Researcher: A phenylalanine in a loop near the end of the target chain lies against the binder's first helix. The target is a NACHT, LRR and PYD domain-containing protein from Euteleosteomorpha, possibly just one domain, and the design is a 72-residue minibinder.

Target sequence: MKDQSVQEEIREYLTSEDRSKILSLAHCSALAYTLQISEVVLDVFDLKEYKTSEEGRRRLLPAVRGCRKALLTDCELTDTSCEVLVPALSSNSSHLRELDLSNNDLKDSGVKLLSTGLGNPHCKLETLRSVFFYLISK

Starting design: MSPRVKRMLRMLGILIAAMAKRGGGLSPEKRIRWYREEIKVAKKMIKKVNKEQKKELKEYIKILEEEIKKLQ

Co-folded model of the target and the binder:
Amino acid sequence: MKDQSVQEEIREYLTSEDRSKILSLAHCSALAYTLQISEVVLDVFDLKEYKTSEEGRRRLLPAVRGCRKALLTDCELTDTSCEVLVPALSSNSSHLRELDLSNNDLKDSGVKLLSTGLGNPHCKLETLRSVFFYLISK
Amino acid sequence: MSPRVKRMLRMLGILIAAMAKRGGGLSPEKRIRWYREEIKVAKKMIKKVNKEQKKELKEYIKILEEEIKKLQ
């Protein structure tokens, strides 16, 4: 019942167009899980639309497998974030076709990880935006 | 050339090389499309960054435009 309550809240969140509600860490995890197992593939997953913390955004990353376009620009992603993204690139069950990773400091190690996923024969990514330039206050 | 621009170009090159292996190559037309997408993003970022970063993004754009010209 408790898990079903969170699932119901996520279903309502997804069917509404209102993204003003702040998502808890638990809801971020549940949302990512729901999107991964859903029979309905999300057209666009725009990570900046979800009001949450840095950790919440990190918990949402696995959801990219359940969408066709993932917009992850300027989301404070790191090389450890790339570990989560590689399965989405290399999995035969992934729906992902377009990925925007611009303005994230993924570092050399993160780019190396991504390259292994992009080189995988199962990878079906058609478009990548990768301007690895992040905003730094001086 | 800015160290940050050098790093961006190196990282892009690694990704382009990986995609090129995945299907027996990456046609000049597809490479031009990738470069144009990168340029579009860099131009959007210029509106949001400080003077130093703007100069770096303009340098990156210029280099990609030169690469497109070589492929045409």

Modeller: That phenylalanine is the target's F132. The binder's first helix also meets a target helix running through D108, V111, S115 and L118, while its second follows the target's L128 to F133, from strand into loop. All structures and outcomes here are predictions from a model, untested by experiment.

Researcher: What does W34S do in the binder's second helix?

Modeller: Predicted binding is about the same. The tryptophan rests on the target's L128, whereas serine makes no lasting contact. A salt bridge appears between binder R7 and target D105, which may compensate. The starting design stays.

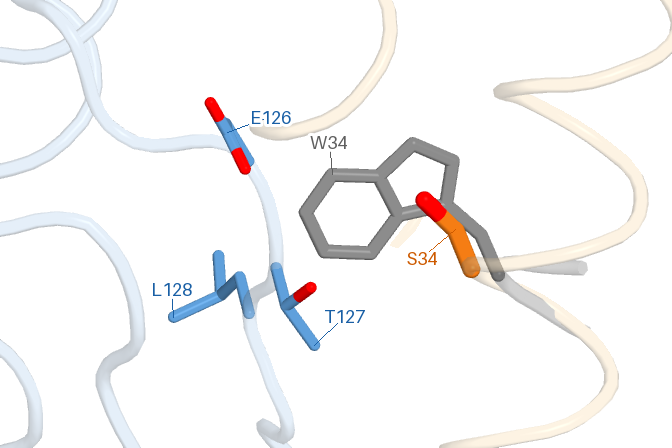
W34S near target E126, T127 and L128, with the old side chain gray, the new one orange and target residues blue. Throughout, dashed lines are the polar contacts of just the one model drawn; the text goes by what most predictions agree on, which may be fewer bonds.

Researcher: And M11Q, in the first helix?

Modeller: This mutant comes out ahead in the prediction and becomes the best design so far. Methionine lies against the target's D108, V111 and F132. Glutamine keeps the two hydrophobic contacts and hydrogen-bonds to D108. Its amide probably suits a spot where a charged group borders a greasy patch.

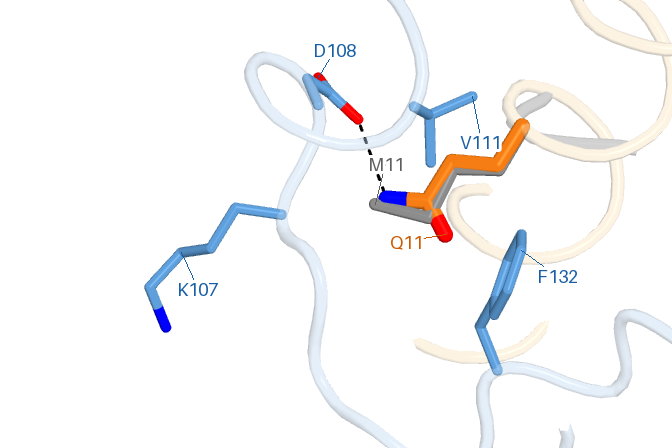
M11Q with target K107, D108, V111 and F132.

Researcher: With Q11 in place, what about L12D, R33K and K40E together?

Modeller: Predicted binding is far weaker, and the mutant is dropped. It cannot be placed reliably on the target. Beforehand, L12 only grazes the target's S130, and neither R33 nor K40 holds a contact. Putting a charge in place of leucine could disturb the binder's own packing, but this mutant cannot separate the three mutations.

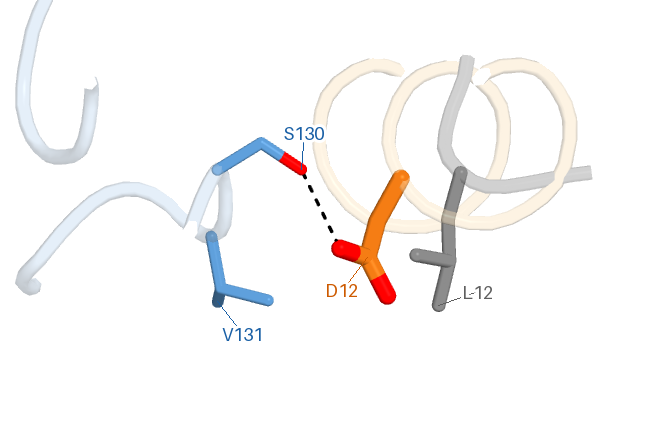
L12D beside target S130 and V131.

Researcher: How does A18F fare in the first helix?

Modeller: It comes out far behind in the prediction, so alanine stays. Both residues touch the target's S115, and the contacts alone don't explain the loss. Perhaps the two helices approach too closely here to accommodate a ring.

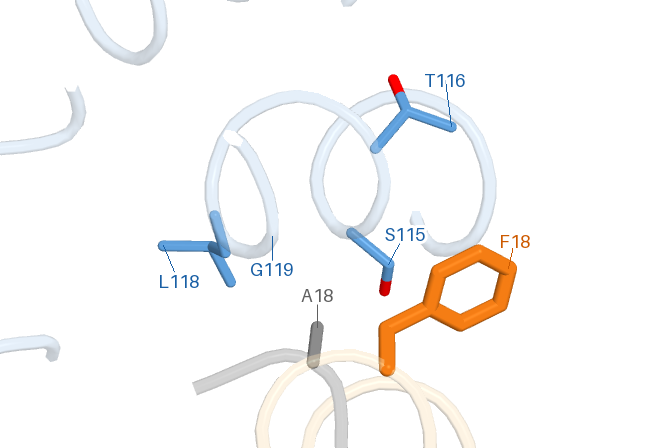
A18F with target S115, T116, L118 and G119.

Researcher: What happens with E37N in the second helix?

Modeller: Predicted affinity hardly changes, and E37 is kept for now. Glutamate forms a salt bridge with the target's R129, while asparagine simply leans against it. The charge pairing seems to add little, as is common where water competes for both partners.

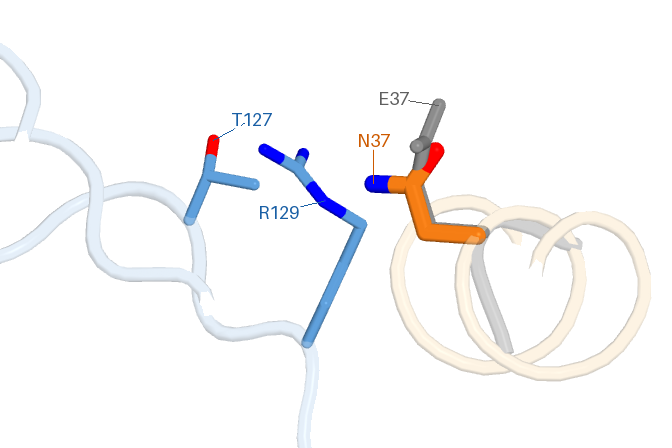
E37N near target T127 and R129.

Researcher: Suppose R4D and I14K in the first helix are combined with E56R in the third.

Modeller: Predicted affinity is lower, so none is kept. The binder shifts on the target. R4 lies against the target's F133 and I136, whereas aspartate meets Y134. I14 sits on target V111, which lysine only skims, and position 56 trades a faint contact with target F133 for one with I136. Binder Q53 and Y60 gain contacts, but poorer cover of the hydrophobic residues may outweigh them. No single mutation can be blamed.

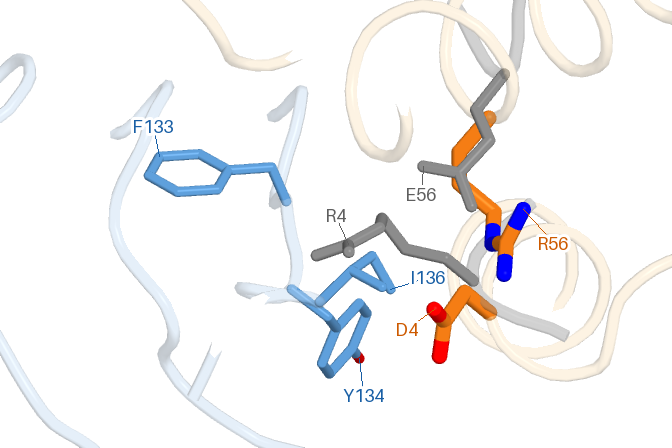
R4D and E56R with target F133, Y134 and I136.

Researcher: What about M8I, R10Q and L15A, all in the first helix?

Modeller: The mutant falls far behind in the prediction and is set aside. No dependable binding arrangement emerges. In the best design so far, M8 touches the target's F133, R10 pairs with D108, and L15 nestles among V111, S115, L118 and F132. Alanine could not fill that hydrophobic space, which makes L15A a plausible cause, though it is not isolated.

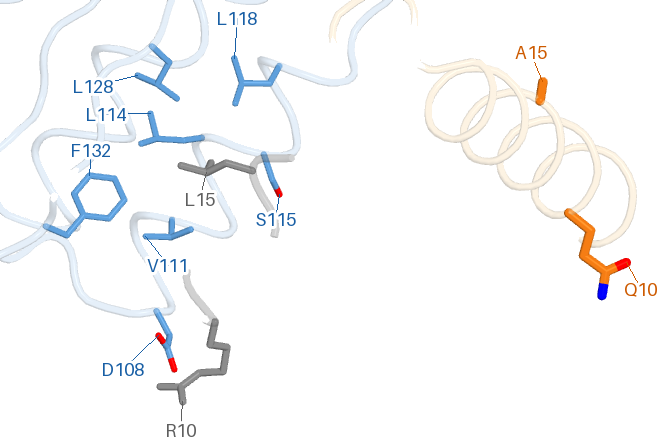
L15A and R10Q, laid onto the earlier design's pose, with target D108, V111, S115, L118 and F132.

Researcher: What does R22A do in the loop after the first helix?

Modeller: Predicted binding is weaker, and arginine stays. R22 lies along the target's C123 and hydrogen-bonds to the backbone of L118, C123 and L125. Alanine just brushes L118 and G119. Carbonyls left free where a helix ends are good partners for arginine, and losing those bonds probably costs more than the binder's third helix recovers through new contacts.

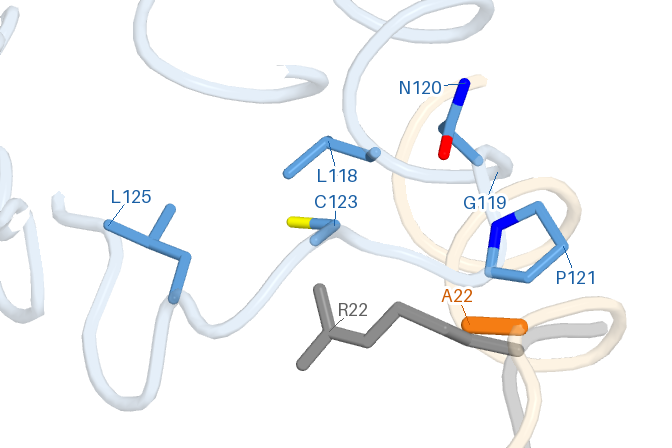
R22A with target L118, G119, C123 and L125.

Researcher: And Y60Q, in the third helix?

Modeller: Predicted affinity is much lower, so tyrosine is retained. Y60 only grazes the target's V131, and glutamine meets F132 instead. However, binder Q11 and L15 both lose F132, and binder V41 loses V131, although A18 and R22 gain contacts along the target helix. The ring may support the arrangement of the central interface, despite having little direct contact itself.

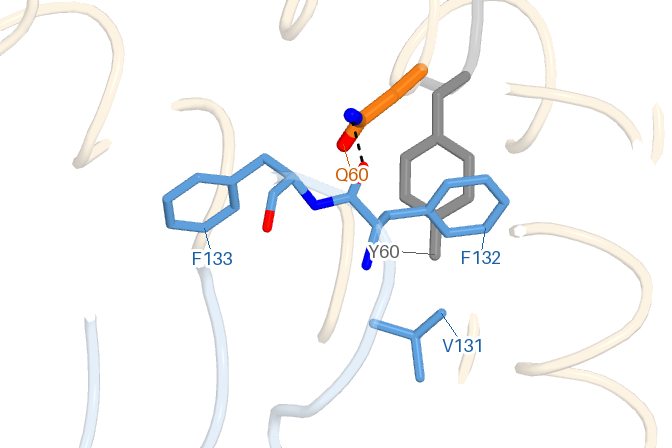
Y60Q with target V131, F132 and F133.

Researcher: How do A18E, R22N and E37D do together?

Modeller: They come out far behind in the prediction and are not adopted. E18 still touches the target's S115, but N22 lies against G119 without arginine's backbone bonds, and D37 gives up R129 for a slight touch on T127. Binder L15 also loses target L118. Shorter reach at 22 and crowding at 18 would fit the earlier mutants, though their shares are unknown.

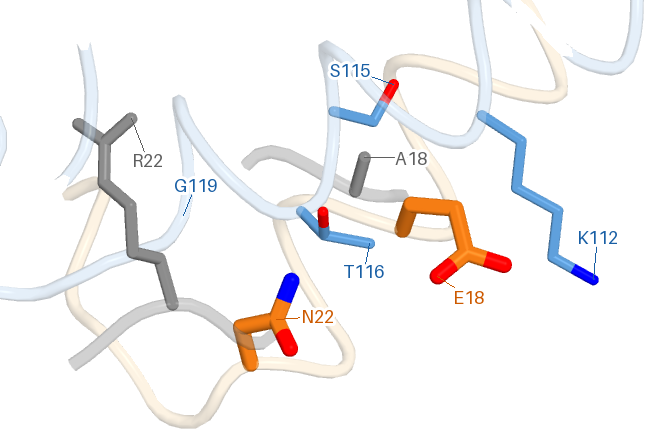
R22N and A18E, with the old binder laid onto the new pose, near target K112, S115, T116 and G119.

Researcher: What about R22M with E38Y and V41L?

Modeller: Predicted binding is much weaker, and the best design so far stands. The binder shifts, and M22 touches the target's G119 with no backbone bonds. In the second helix, E38 hydrogen-bonds to the target's S130 side chain and the backbone of S130 and V131, whereas tyrosine bonds to the backbone of L128. L41 keeps target R129 but loses V131. Binder Q11 and L15 also come off F132, so the damage appears to spread beyond the mutated positions.

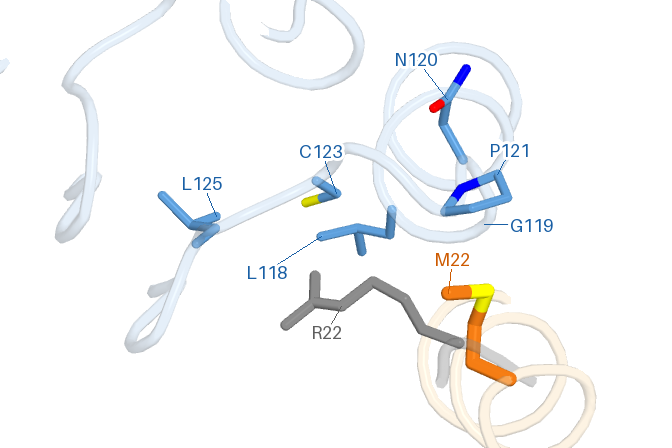
R22M with target L118, G119, C123 and L125.

Researcher: What does R22W do alone?

Modeller: It comes out behind in the prediction and is not kept. Tryptophan rests on the target's P121 and makes none of arginine's backbone bonds. Bulk does not seem to replace them.

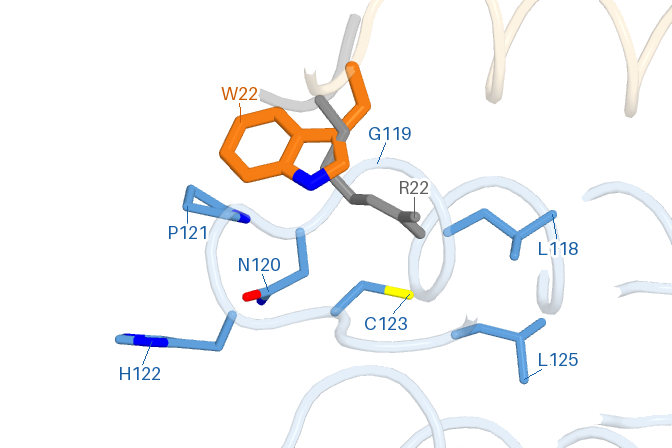
R22W with target L118, P121, C123 and L125.

Researcher: And R22L?

Modeller: Predicted affinity is lower, so R22 remains. Leucine touches the target's G119 and N120, but its side chain cannot donate hydrogen bonds. As with alanine and tryptophan, the likely cost is leaving the target's backbone carbonyls without arginine.

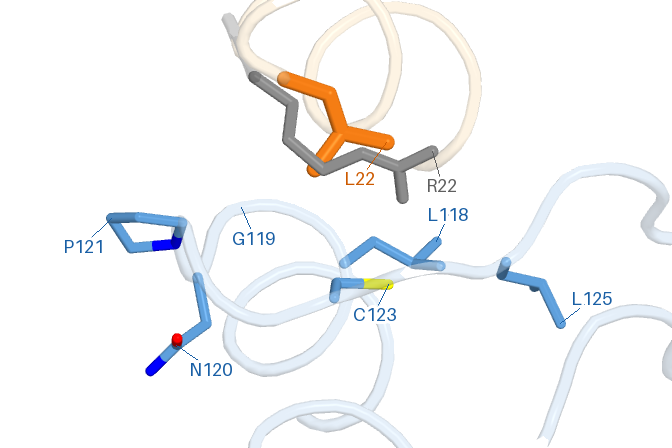
R22L with target L118, G119, N120, C123 and L125.

Researcher: What happens with W34Y, E37N and E38N in the second helix?

Modeller: Predicted binding is stronger, and this becomes the best design so far. Tyrosine gives up tryptophan's bond to the backbone of the target's L128, but stays against that leucine and hydrogen-bonds to S130. N37 touches target R129 without the salt bridge. N38 makes fewer hydrogen bonds than glutamate, yet keeps one to the S130 backbone and still touches V131. Binder M19 gains target L128, and Y60 settles against V131, suggesting a snugger fit. Since E37N alone changes little, the benefit may come from 34, 38 or the combination.

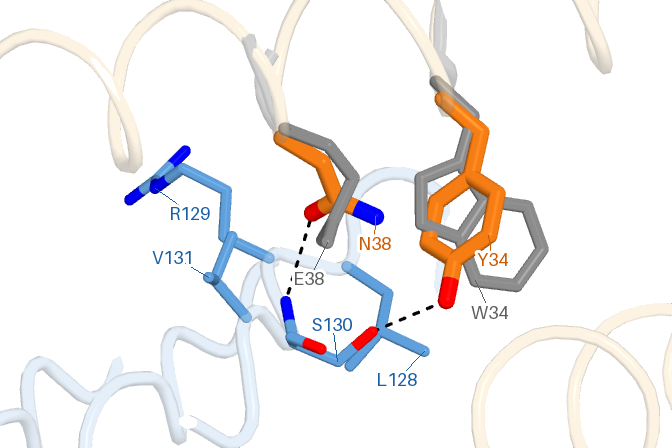
E38N and W34Y with target L128, R129, S130 and V131.

Researcher: From that design, what about R10N, Q11V and Y34V?

Modeller: The prediction puts this mutant far behind, and it is discarded. Its position on the target is uncertain. The mutations remove the side chains through which R10 and Q11 bond to the target's D108 and Y34 bonds to S130. Losing polar anchors on both helices may be too much, but their separate costs are unresolved.

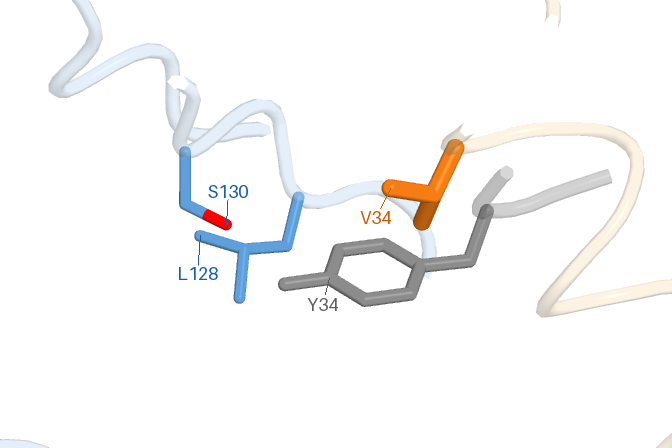
Y34V, laid onto the earlier design's pose, with target L128 and S130.

Researcher: What does the reversal Q11M do?

Modeller: Predicted affinity is lower, so glutamine stays. Methionine touches the target's K107, D108, V111 and F132, but loses the hydrogen bond to D108. Glutamine is now favored in two different backgrounds, supporting the idea that this bond matters more than extra surface contact.

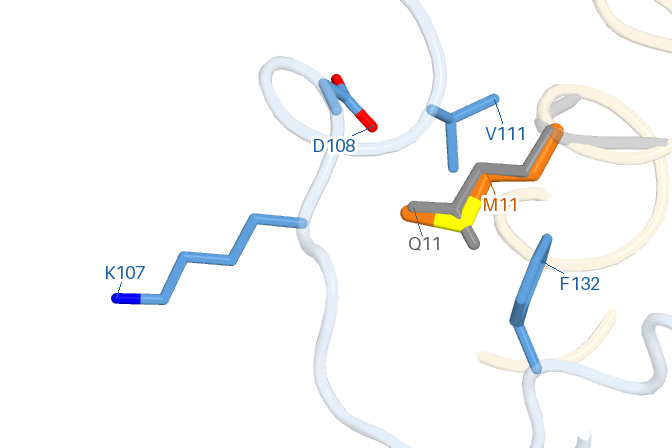
Q11M with target K107, D108, V111 and F132.

Researcher: How does K40E fare by itself?

Modeller: It comes out about level in the prediction, and K40 stays. Neither residue keeps contact with the target, which probably explains why this second-helix position tolerates a charge reversal.

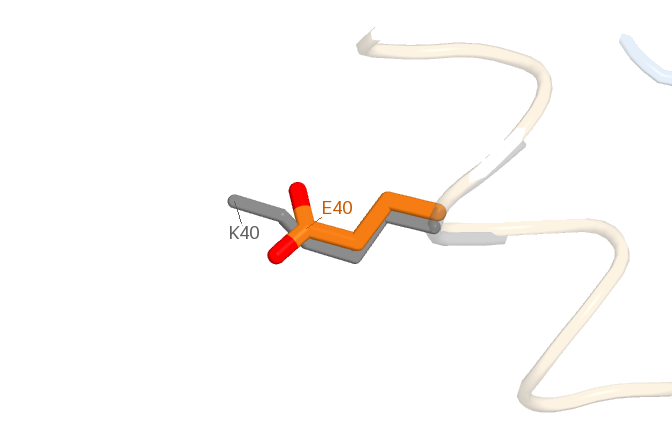
K40E, with no target residue close enough to be drawn.

Researcher: And R33K by itself?

Modeller: Predicted binding is essentially unchanged, so R33 stays. Arginine has no lasting contact, and lysine only skims the target's E126 and T127. With R33K and K40E each tolerated, L12D becomes the likeliest cause of the loss when all three are combined, although the background differs and L12D is never tried alone.

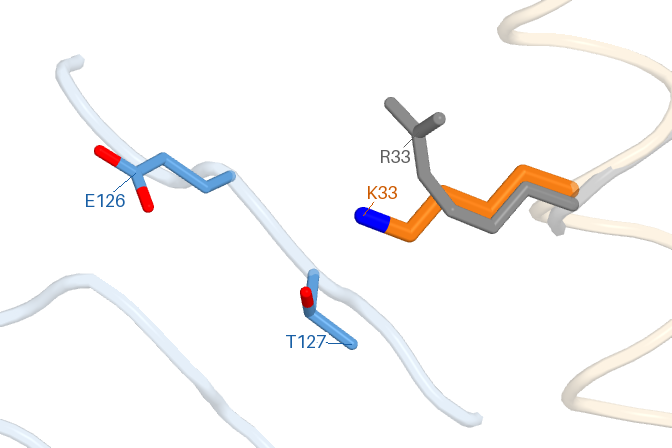
R33K near target E126 and T127.

Researcher: What about I63V in the third helix?

Modeller: Predicted affinity is about the same, and I63 is retained. Neither side chain engages the target steadily, and the binder appears to tolerate a slightly smaller hydrophobic residue here.

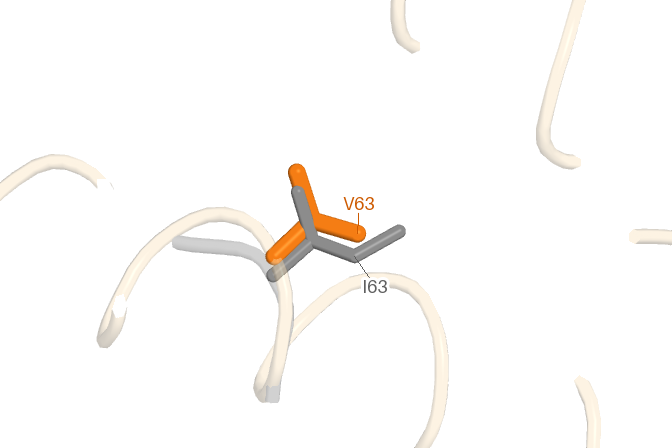
I63V, with no target residue close enough to be drawn.

Researcher: Which design is best overall?

Modeller: The one carrying M11Q, W34Y, E37N and E38N. It comes out ahead of the starting design in the prediction, and its interface is modelled with confidence.

Final design: MSPRVKRMLRQLGILIAAMAKRGGGLSPEKRIRYYRNNIKVAKKMIKKVNKEQKKELKEYIKILEEEIKKLQ

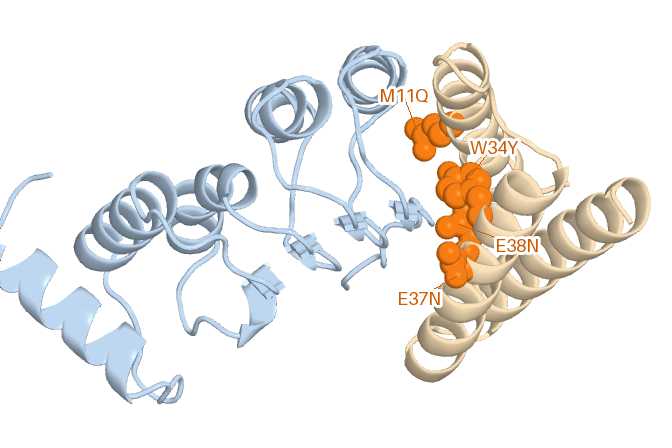
The final complex, with the target pale blue, the binder pale orange and side chains that differ from the start as orange spheres.

Researcher: So what does this target want from a binder?

Modeller: The predictions favor a hydrophobic center with well-placed hydrogen bonds around it. Binder L15 and M19 together cover the target's V111, L118, L128 and F132, while V41, M45 and Y60 gather around V131. Single mutations give the firmest guidance: glutamine at 11 to bond with target D108, arginine at 22 to reach the backbone around target L118 and L125, alanine over phenylalanine at 18, and tyrosine over glutamine at 60. Along the target's L128 to V131, tyrosine at 34 with asparagines at 37 and 38 is favored as a set, and a salt bridge to R129 appears dispensable.

The predictions argue against bulk at 18, nonpolar replacements at 22, and changes that pull the first helix off the target's F132. Less certainly, they disfavor a charge at 12 or a small residue at 15. Binder positions 33, 40 and 63 tolerate the mutations tried, with no predicted gain.